The surface that this nanobody covers on the molybdopterin synthase sulfur carrier subunit of Anopheles gambiae is made of hydrophobic strand residues, a loop bearing a glutamate and a tyrosine, an arginine on a helix, and the C-terminal tail. All structures and binding outcomes described here are computed, and none has been measured.

The target sequence is: MSNTDSVRVKLLFFAKSRELAGVSGTDDFLVPHAEIKCSELLDLICNRYNLSIIRNNVILAHNEQYCADLSETIRIRNGDELAVIPPISGG

The starting nanobody sequence is: QLQLVESGGGLVQAGGSMRLSCAASGFFSILEWGWHRQAPGKQRELVAKILYDYIKYDDSVKGRFTISRDNTKNTVYLQMNSLKVEDTAVYYCAAYALIDGTVPQYWGQGTQVTVSS

Backbone model:
């Protein structure tokens, strides 16, 4: 089952994403490929943690860097941190 | 267009306290606020940042400075206690806003904080 390209990462959830996920985060989330498109990564997380209803409203961050372009491919390493951040209502 | 306006700076004696504020003009969703500072002859450096309940401080200000936010006013605050001469700098607020699926960063014009001995 081991994939030499797979990595294990930490996840953080906030506000609505924390509510839907039912946890504040995890220290052990498997990403199947170390180089992965941000949209694919977000899909994996949302499918795993029941976040599909807010999928199009959340922002993915990698090691405190926002993935503004979901078509971008990023390189992930073991122990990296991902965050799923819902928007904050203005005003 | 988003504008950030800092206020609250000025002259203060060492050991004193000062509170900085920064408000975003207009209706925007601010994800993350930050305070940075730039002392004469030095590069701008992060002082503190806040995203929901995630807060990070530079080691030189831990225990003395507190960042907070009021989302109903689109405002971030920096409470600075036990001020040292070394805290003298221009302080800039920064914000990452959510605009049309992107997360651009904006900067204020800065406010001078001068700590006299």
């Amino acid at each position: 089952m081991s994939n030499t390209d797979s990595v294990r990462v930490k996840l953080l959830f906030f506000a609505k994403s924390r509510e839907l996920a039912g946890v504040s985060g995890t220290d052990d989330f498997l990403v199947p490929h170390a180089e992965i498109k941000c949209s694919e990564l977000l899909d994996l997380i949302c499918n795993r943690y029941n976040l599909s209803i807010i999928r199009n409203n959340v922002i993915l961050a990698h090691n405190e860097q926002y993935c503004a372009d979901l078509s971008e491919t990023i390189r992930i390493r073991n122990g990296d941190e991902l965050a799923v951040i819902p928007p904050i209502s203005g005003g | 267009q988003l504008q950030l306006v800092e206020s609250g700076g000025g002259l203060v004696q060492a050991g004193g306290s000062m509170r900085l504020s920064c408000a975003a003009s207009g209706f925007f969703s601010i994800l993350e606020w930050g305070w940075h500072r730039q002392a004469p002859g030095k590069q701008r450096e992060l002082v503190a940042k806040i995203l929901y309940d995630y807060i990070k401080y530079d080691d030189s200000v831990k225990g003395r400075f507190t960042i907070s936010r009021d989302n109903t006013k689109n405002t971030v605050y920096l409470q600075m206690n036990s001020l040292k001469v070394e805290d003298t700098a221009v302080y800039y607020c920064a914000a990452y806003a959510l605009i049309d699926g992107t997360v651009p960063q904006y900067w204020g014009q800065g406010t001078q904080v001068t700590v006299s001995s």

Residues are numbered sequentially along each chain, without an antibody numbering scheme. Mutations are always in the binder, and each round is built on and compared with the reference, the best design so far.

Round 1 tests F28S+L51V+D100G+P104E. Binder Leu51, in CDR2, rests against target Ile85, while Phe28 in CDR1 and Asp100 and Pro104 in CDR3 have no lasting contact. The variant is predicted to be about as effective a binder as the reference, and it is not kept. Val51 still meets target Ile85, the backbones of binder Ser28 and Ile30 hydrogen-bond to those of target Gly90 and Ile88 respectively, and binder Leu31 reaches target Ile59. These added contacts bring no evident net benefit.

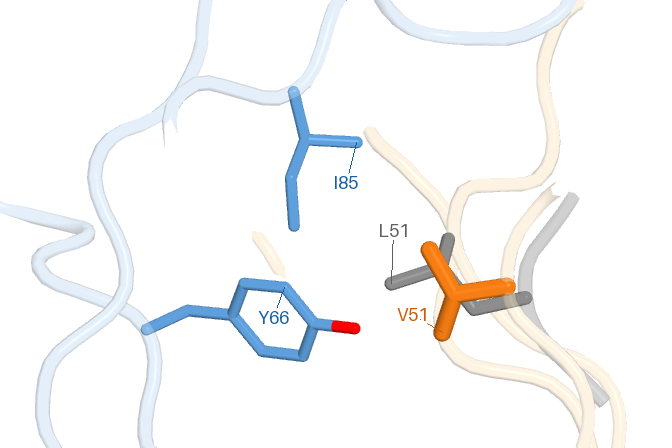
L51V beside target Tyr66 and Ile85, with the old side chain gray, the new one orange and target residues blue. The close-ups each come from a single predicted structure, whose polar contacts are dashed; the text follows the consensus of the predictions, so the two can differ.

Round 2 makes V103W in CDR3, where the valine lies against target Ile59 and Tyr66. This variant is expected to bind less tightly than the reference and is set aside. It has no reliably modelled position on the target, so new contacts cannot be read. The indole may be too large for the space that valine fills.

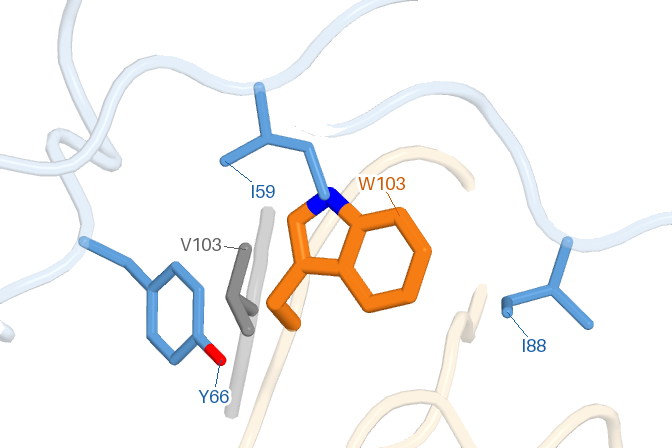
V103W with target Ile59, Tyr66 and Ile88.

Round 3 combines F27H+K49G+L51W+Y96F. Binder Phe27, Leu51 and Tyr96 touch target Gly91, Ile85 and Tyr66 respectively, and Lys49 forms a salt bridge with target Glu64. The predicted effect is that binding gets much weaker, so the reference stands. No dependable arrangement of the complex emerges. A lost charge pair and crowding at position 51 are both plausible causes, but they cannot be separated.

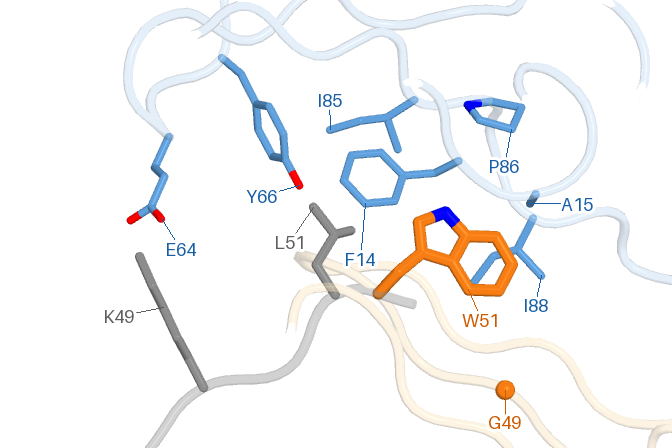
L51W and K49G among target residues including Phe14, Glu64, Tyr66 and Ile85.

Round 4 tries Y52N in CDR2. The tyrosine contacts target Phe14, Ala15, Ile85, Pro86 and Ile88, and hydrogen-bonds to the Pro86 backbone. For this variant, the computed strength of binding shrinks sharply, and the mutation is dropped. The binder's placement becomes uncertain. A small, polar asparagine probably cannot cover the hydrophobic patch that the aromatic ring spans.

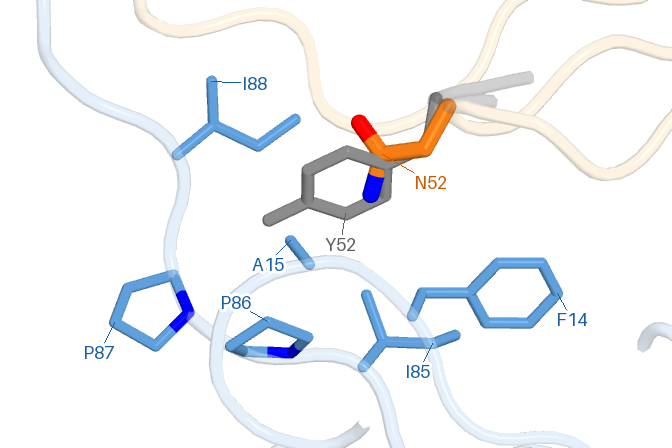
Y52N with target Phe14, Ala15 and Ile85 through Ile88.

Round 5 introduces Y96H in CDR3, where the binder's tyrosine leans on target Tyr66. The mutation is predicted to stabilize the complex, and it enters the reference. His96 leans on the same residue, so the contacts do not explain the gain. The smaller ring may simply fit more easily in this setting.

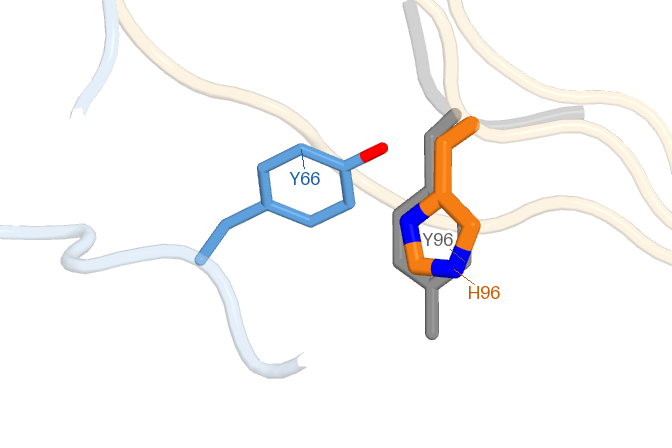
Y96H next to target Tyr66.

Round 6 applies F28D to a CDR1 phenylalanine with no persistent partner on the target. As a variant of the reference, F28D is a stronger predicted binder, and it is carried forward with Y96H. Asp28 makes a backbone-to-backbone hydrogen bond with target Gly90. Binder Ser29 gains a bond to the backbone of target Ile88, and Leu31 now meets target Ile59 and Pro87.

None of these contacts uses the carboxylate, which suggests that replacing an idle hydrophobic ring helps CDR1 settle along the target's tail. Ser28 made the same backbone bond in round 1 without a net gain, so either the bond is not enough or the accompanying mutations offset it.

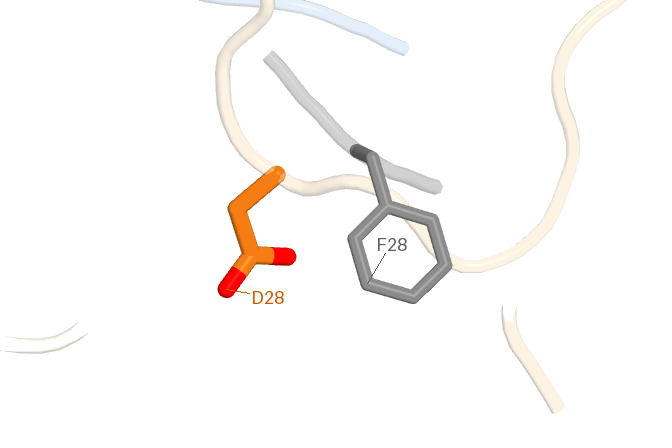
F28D, with no target residue near enough to be drawn.

Round 7 tests L31M+K49N+Y52L+Y54N. Binder Leu31 touches target Ile59 and Pro87, and Lys49 pairs with target Glu64. Tyr52 covers the patch around target Phe14 and bonds to the tail's backbone, while Tyr54 contacts target Phe14 and hydrogen-bonds to Glu64. The variant is expected to bind far less tightly and is discarded. Its modelled complex is too uncertain to interpret. Losing Tyr52 may account for much of this, given round 4, though two partners of target Glu64 also change.

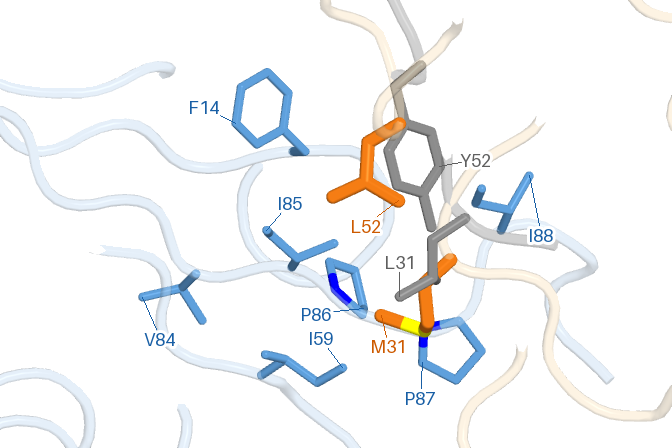
Y52L and L31M with target Phe14, Ile59 and Val84 through Ile88.

Round 8 makes D28F+E32H+Y52F+D100E. Binder Asp28 bonds to the backbone of target Gly90, Glu32 to target Tyr66, and Tyr52 to the backbones of target Pro86 and Pro87; Asp100 has no regular partner. The computed effect is weaker binding, and the reference is retained.

The binder shifts on the target. His32 keeps the bond to target Tyr66 and touches Glu64, while Phe52 still covers target Phe14, Ile85 and Pro86 but makes no hydrogen bonds. The contacts gained in round 6 disappear. New links from binder Ser29 to target Gly91 and from binder Lys49 to target Glu81 apparently do not compensate. Both the reversal at position 28 and the missing hydroxyl may contribute.

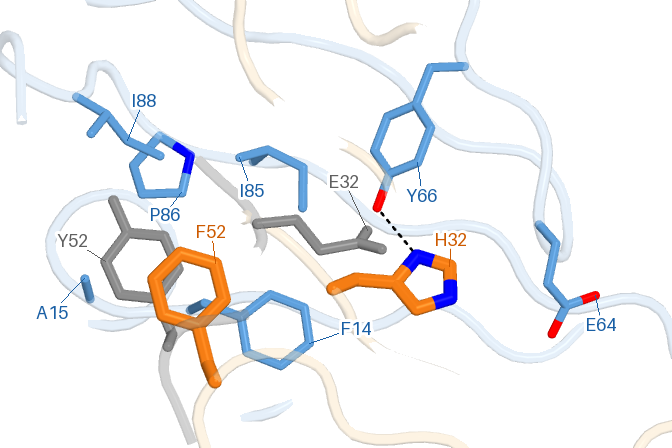
Y52F and E32H with target residues including Phe14, Glu64, Tyr66 and Pro86.

Round 9 examines L31F, at the CDR1 leucine that sits against target Ile59 and Pro87. The predicted strength of binding falls steeply, and leucine stays. The variant cannot be placed on the target with confidence. A rigid ring is probably a poor match for this space, even though it is hydrophobic.

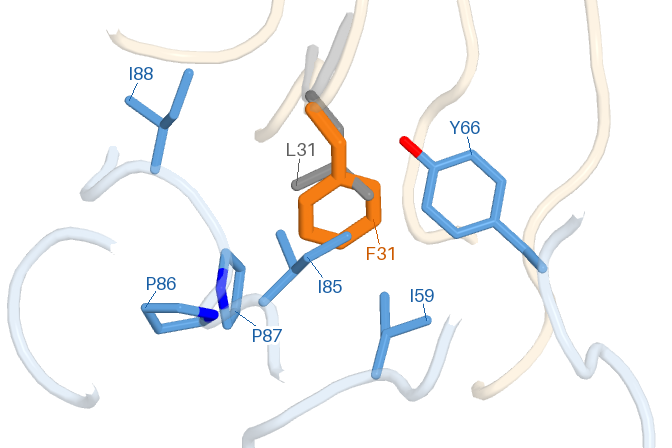
L31F with target Ile59, Tyr66 and Ile85 through Ile88.

Round 10 combines D28S+W33M+H96Y+I99R. Binder Asp28 bonds through its backbone to target Gly90 and His96 touches target Tyr66, whereas Trp33 and Ile99 make no sustained contact. The set is predicted to destabilize the complex greatly and is not adopted. There are no trustworthy new contacts to explain the loss. One possibility is that arginine in place of isoleucine disturbs the shape or charge of CDR3.

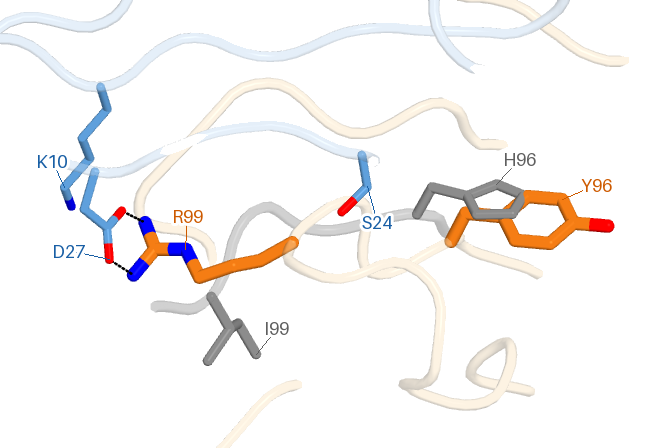
I99R and H96Y, with the old binder laid onto the new pose and target Lys10, Ser24 and Asp27 drawn.

Round 11 tries V103D, replacing the valine that contacts target Ile59 and Tyr66. This variant is a weaker predicted binder than the reference, which is unchanged. Asp103 finds no stable partner, and although binder Leu98 gains target Tyr66, binder Ser29 and Leu31 lose their round 6 contacts. A carboxylate is costly to strip of water against a nonpolar surface. Together with V103W, this suggests that the site suits a compact hydrophobic side chain.

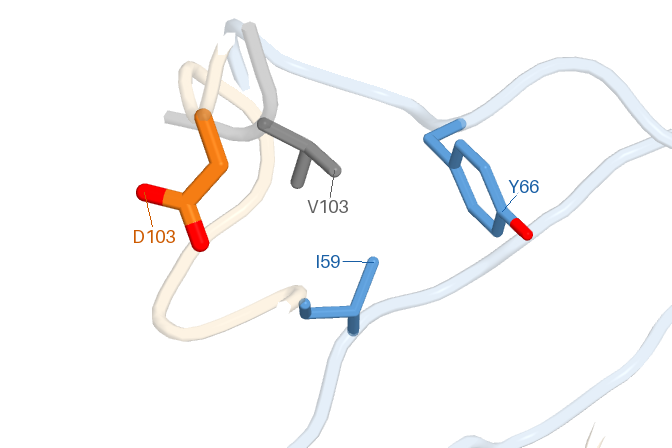
V103D with target Ile59 and Tyr66.

Round 12 introduces S29M in CDR1, where the serine hydrogen-bonds to the backbone of target Ile88. Taken alone, S29M may well bind less tightly than the reference, although the prediction leaves some doubt, and it is not kept. Met29 lies against target Pro87 and Ile88, and binder Tyr52 gains a bond to the Ile88 backbone, but binder Leu31 and Leu98 both lose target Pro87. The longer side chain may be competing with its neighbours for the tail.

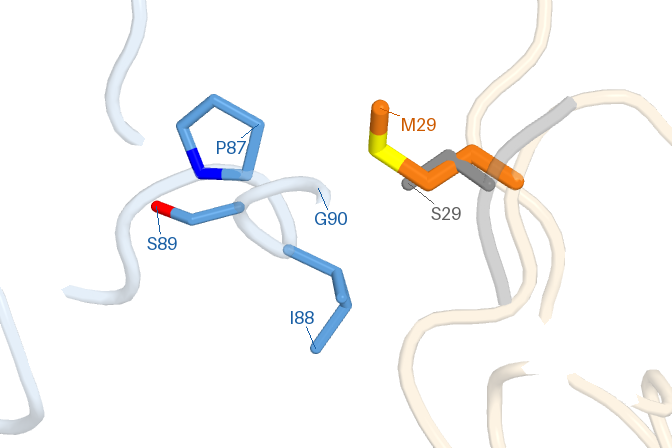
S29M with target Pro87 through Gly90.

Round 13 tests S29G+W33M+H96Y+P104E. Binder Ser29 bonds to the backbone of target Ile88 and His96 rests on target Tyr66, while Trp33 and Pro104 have no consistent contact. The predicted effect is that binding gets much stronger, and this variant becomes the reference.

Gly29 only grazes target Pro87, Ile88 and Gly90, but its neighbour Ile30 now pairs backbone to backbone with Ile88 and touches Gly90. Binder Asn71, in the framework, also reaches target Ile88, while Tyr52 gives up its packing on target Pro86 and its bond to Pro87. Tyr96 contacts target Tyr66, and Met33 and Glu104 remain unengaged. Glycine may let the tail lie closer to CDR1, which would fit the S29M result, but no mutation here is isolated. W33M and H96Y also appear in round 10, so that loss probably involves D28S, I99R or the particular combination.

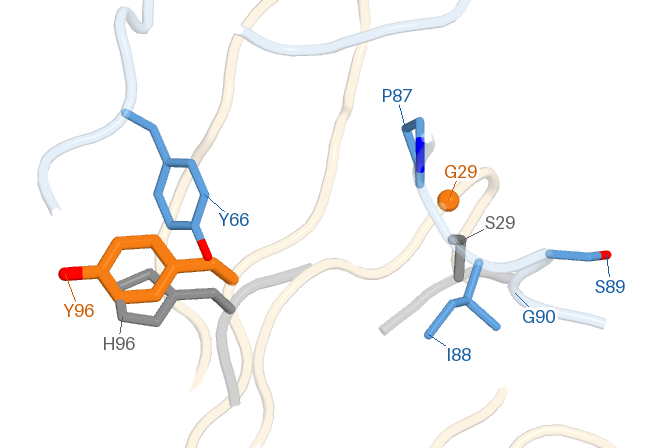
S29G and H96Y with target Tyr66 and Pro87 through Gly90.

Round 14 makes F27Y+L31I+Y52M+Y96F. Binder Phe27 brushes target Gly90, and Leu31 nestles among target Ile59, Tyr66, Ile85 and Pro87. Tyr52 covers target Phe14, Ala15 and Ile88 and bonds to the Pro86 backbone, and Tyr96 meets target Tyr66. The computed strength of binding shrinks greatly, and the reference holds. No well-defined binding position is found. Although the other changes are conservative, methionine lacks both the ring and the hydroxyl of Tyr52, making it a likely but unproven cause.

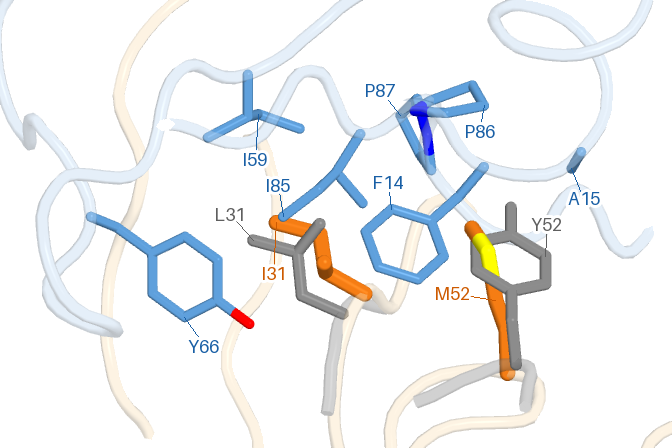
Y52M and L31I with target residues including Phe14, Ile59, Tyr66 and Ile85.

Round 15 combines G26N+K49Q+D53Q+V103Y. Binder Gly26 lightly touches target Gly90, Lys49 and Asp53 form salt bridges with target Glu64 and Arg18 respectively, and Val103 contacts target Ile59 and Tyr66. These mutations are predicted to destabilize the complex severely, and none is kept. The resulting geometry is unreliable. Neutralizing both charges and enlarging position 103 could each be costly.

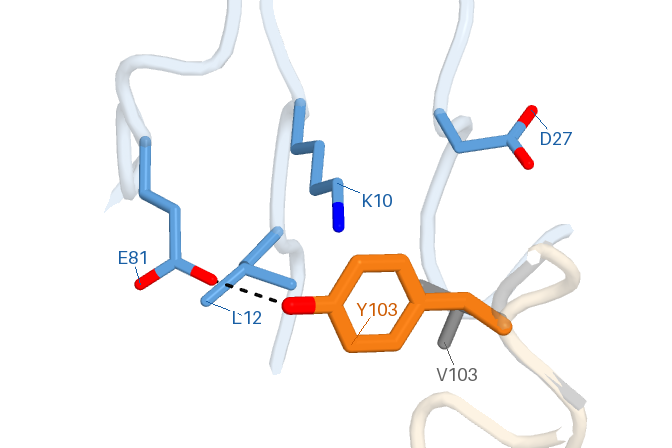
V103Y, with the old binder laid onto the new pose and target Lys10, Leu12, Asp27 and Glu81 drawn.

Round 16 revisits L31F in the current reference, where the leucine contacts target Ile59, Tyr66, Ile85 and Pro87. The variant is a far weaker predicted binder and is rejected. Phe31 keeps all of these partners except Pro87. Binder Leu51 gains target Phe14 and Tyr52 regains contacts with target Pro86 and Pro87, but binder Ile30 loses target Gly90, and framework Asn74 loses its bonds to the backbones of target Ser89 and Gly90. The larger ring seems to displace the end of the tail, consistent with the poor fit inferred in round 9.

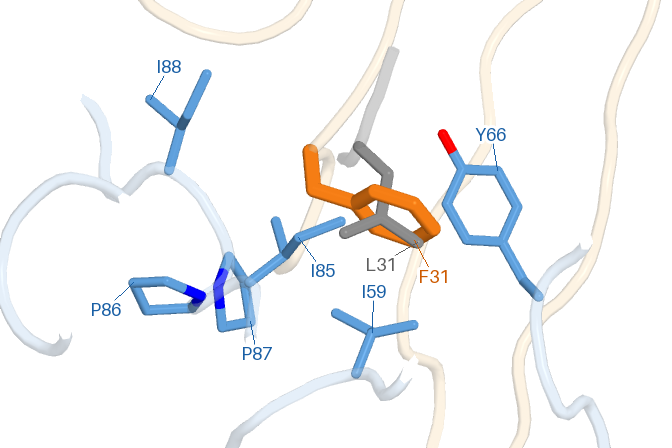
L31F amid target Ile59, Tyr66 and Ile85 through Ile88.

The best design overall is that of round 13, which is predicted to bind far more strongly than the start and has a confidently modelled interface. It carries F28D+S29G+W33M+P104E, with position 96 returned to tyrosine.

Its sequence is: QLQLVESGGGLVQAGGSMRLSCAASGFDGILEMGWHRQAPGKQRELVAKILYDYIKYDDSVKGRFTISRDNTKNTVYLQMNSLKVEDTAVYYCAAYALIDGTVEQYWGQGTQVTVSS

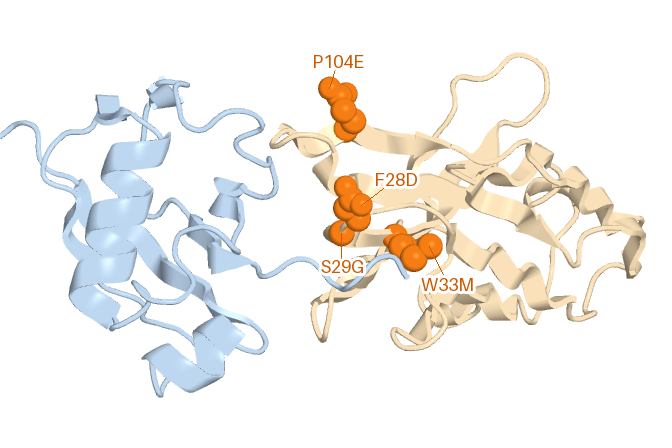
The final complex, with the target pale blue, the binder pale orange and side chains that differ from the start as orange spheres.

Against this target, the predictions favor a hydrophobic centre with closely matched side chains. Binder position 52 is best served by tyrosine, which covers target Phe14, Ala15 and Ile88 and bonds to the Pro86 backbone. Leucine at 31 and valine at 103 suit the surface around target Ile59 and Tyr66, while position 96 accepts histidine or tyrosine, depending perhaps on its surroundings. At the rim, the favored design pairs binder Lys49, Tyr54 and Lys56 with target Glu64, binder Asp53 with target Arg18, and binder Glu32 with target Tyr66, though none of these is tested alone.

The predictions also favor a CDR1 that runs backbone to backbone with the target's tail, with aspartate at 28 and probably a very small residue at 29, supported by framework Asn71 and Asn74. They argue against replacing Tyr52, placing phenylalanine at 31, putting a bulky ring or a negative charge at 103 and, less certainly, lengthening the side chain at 29.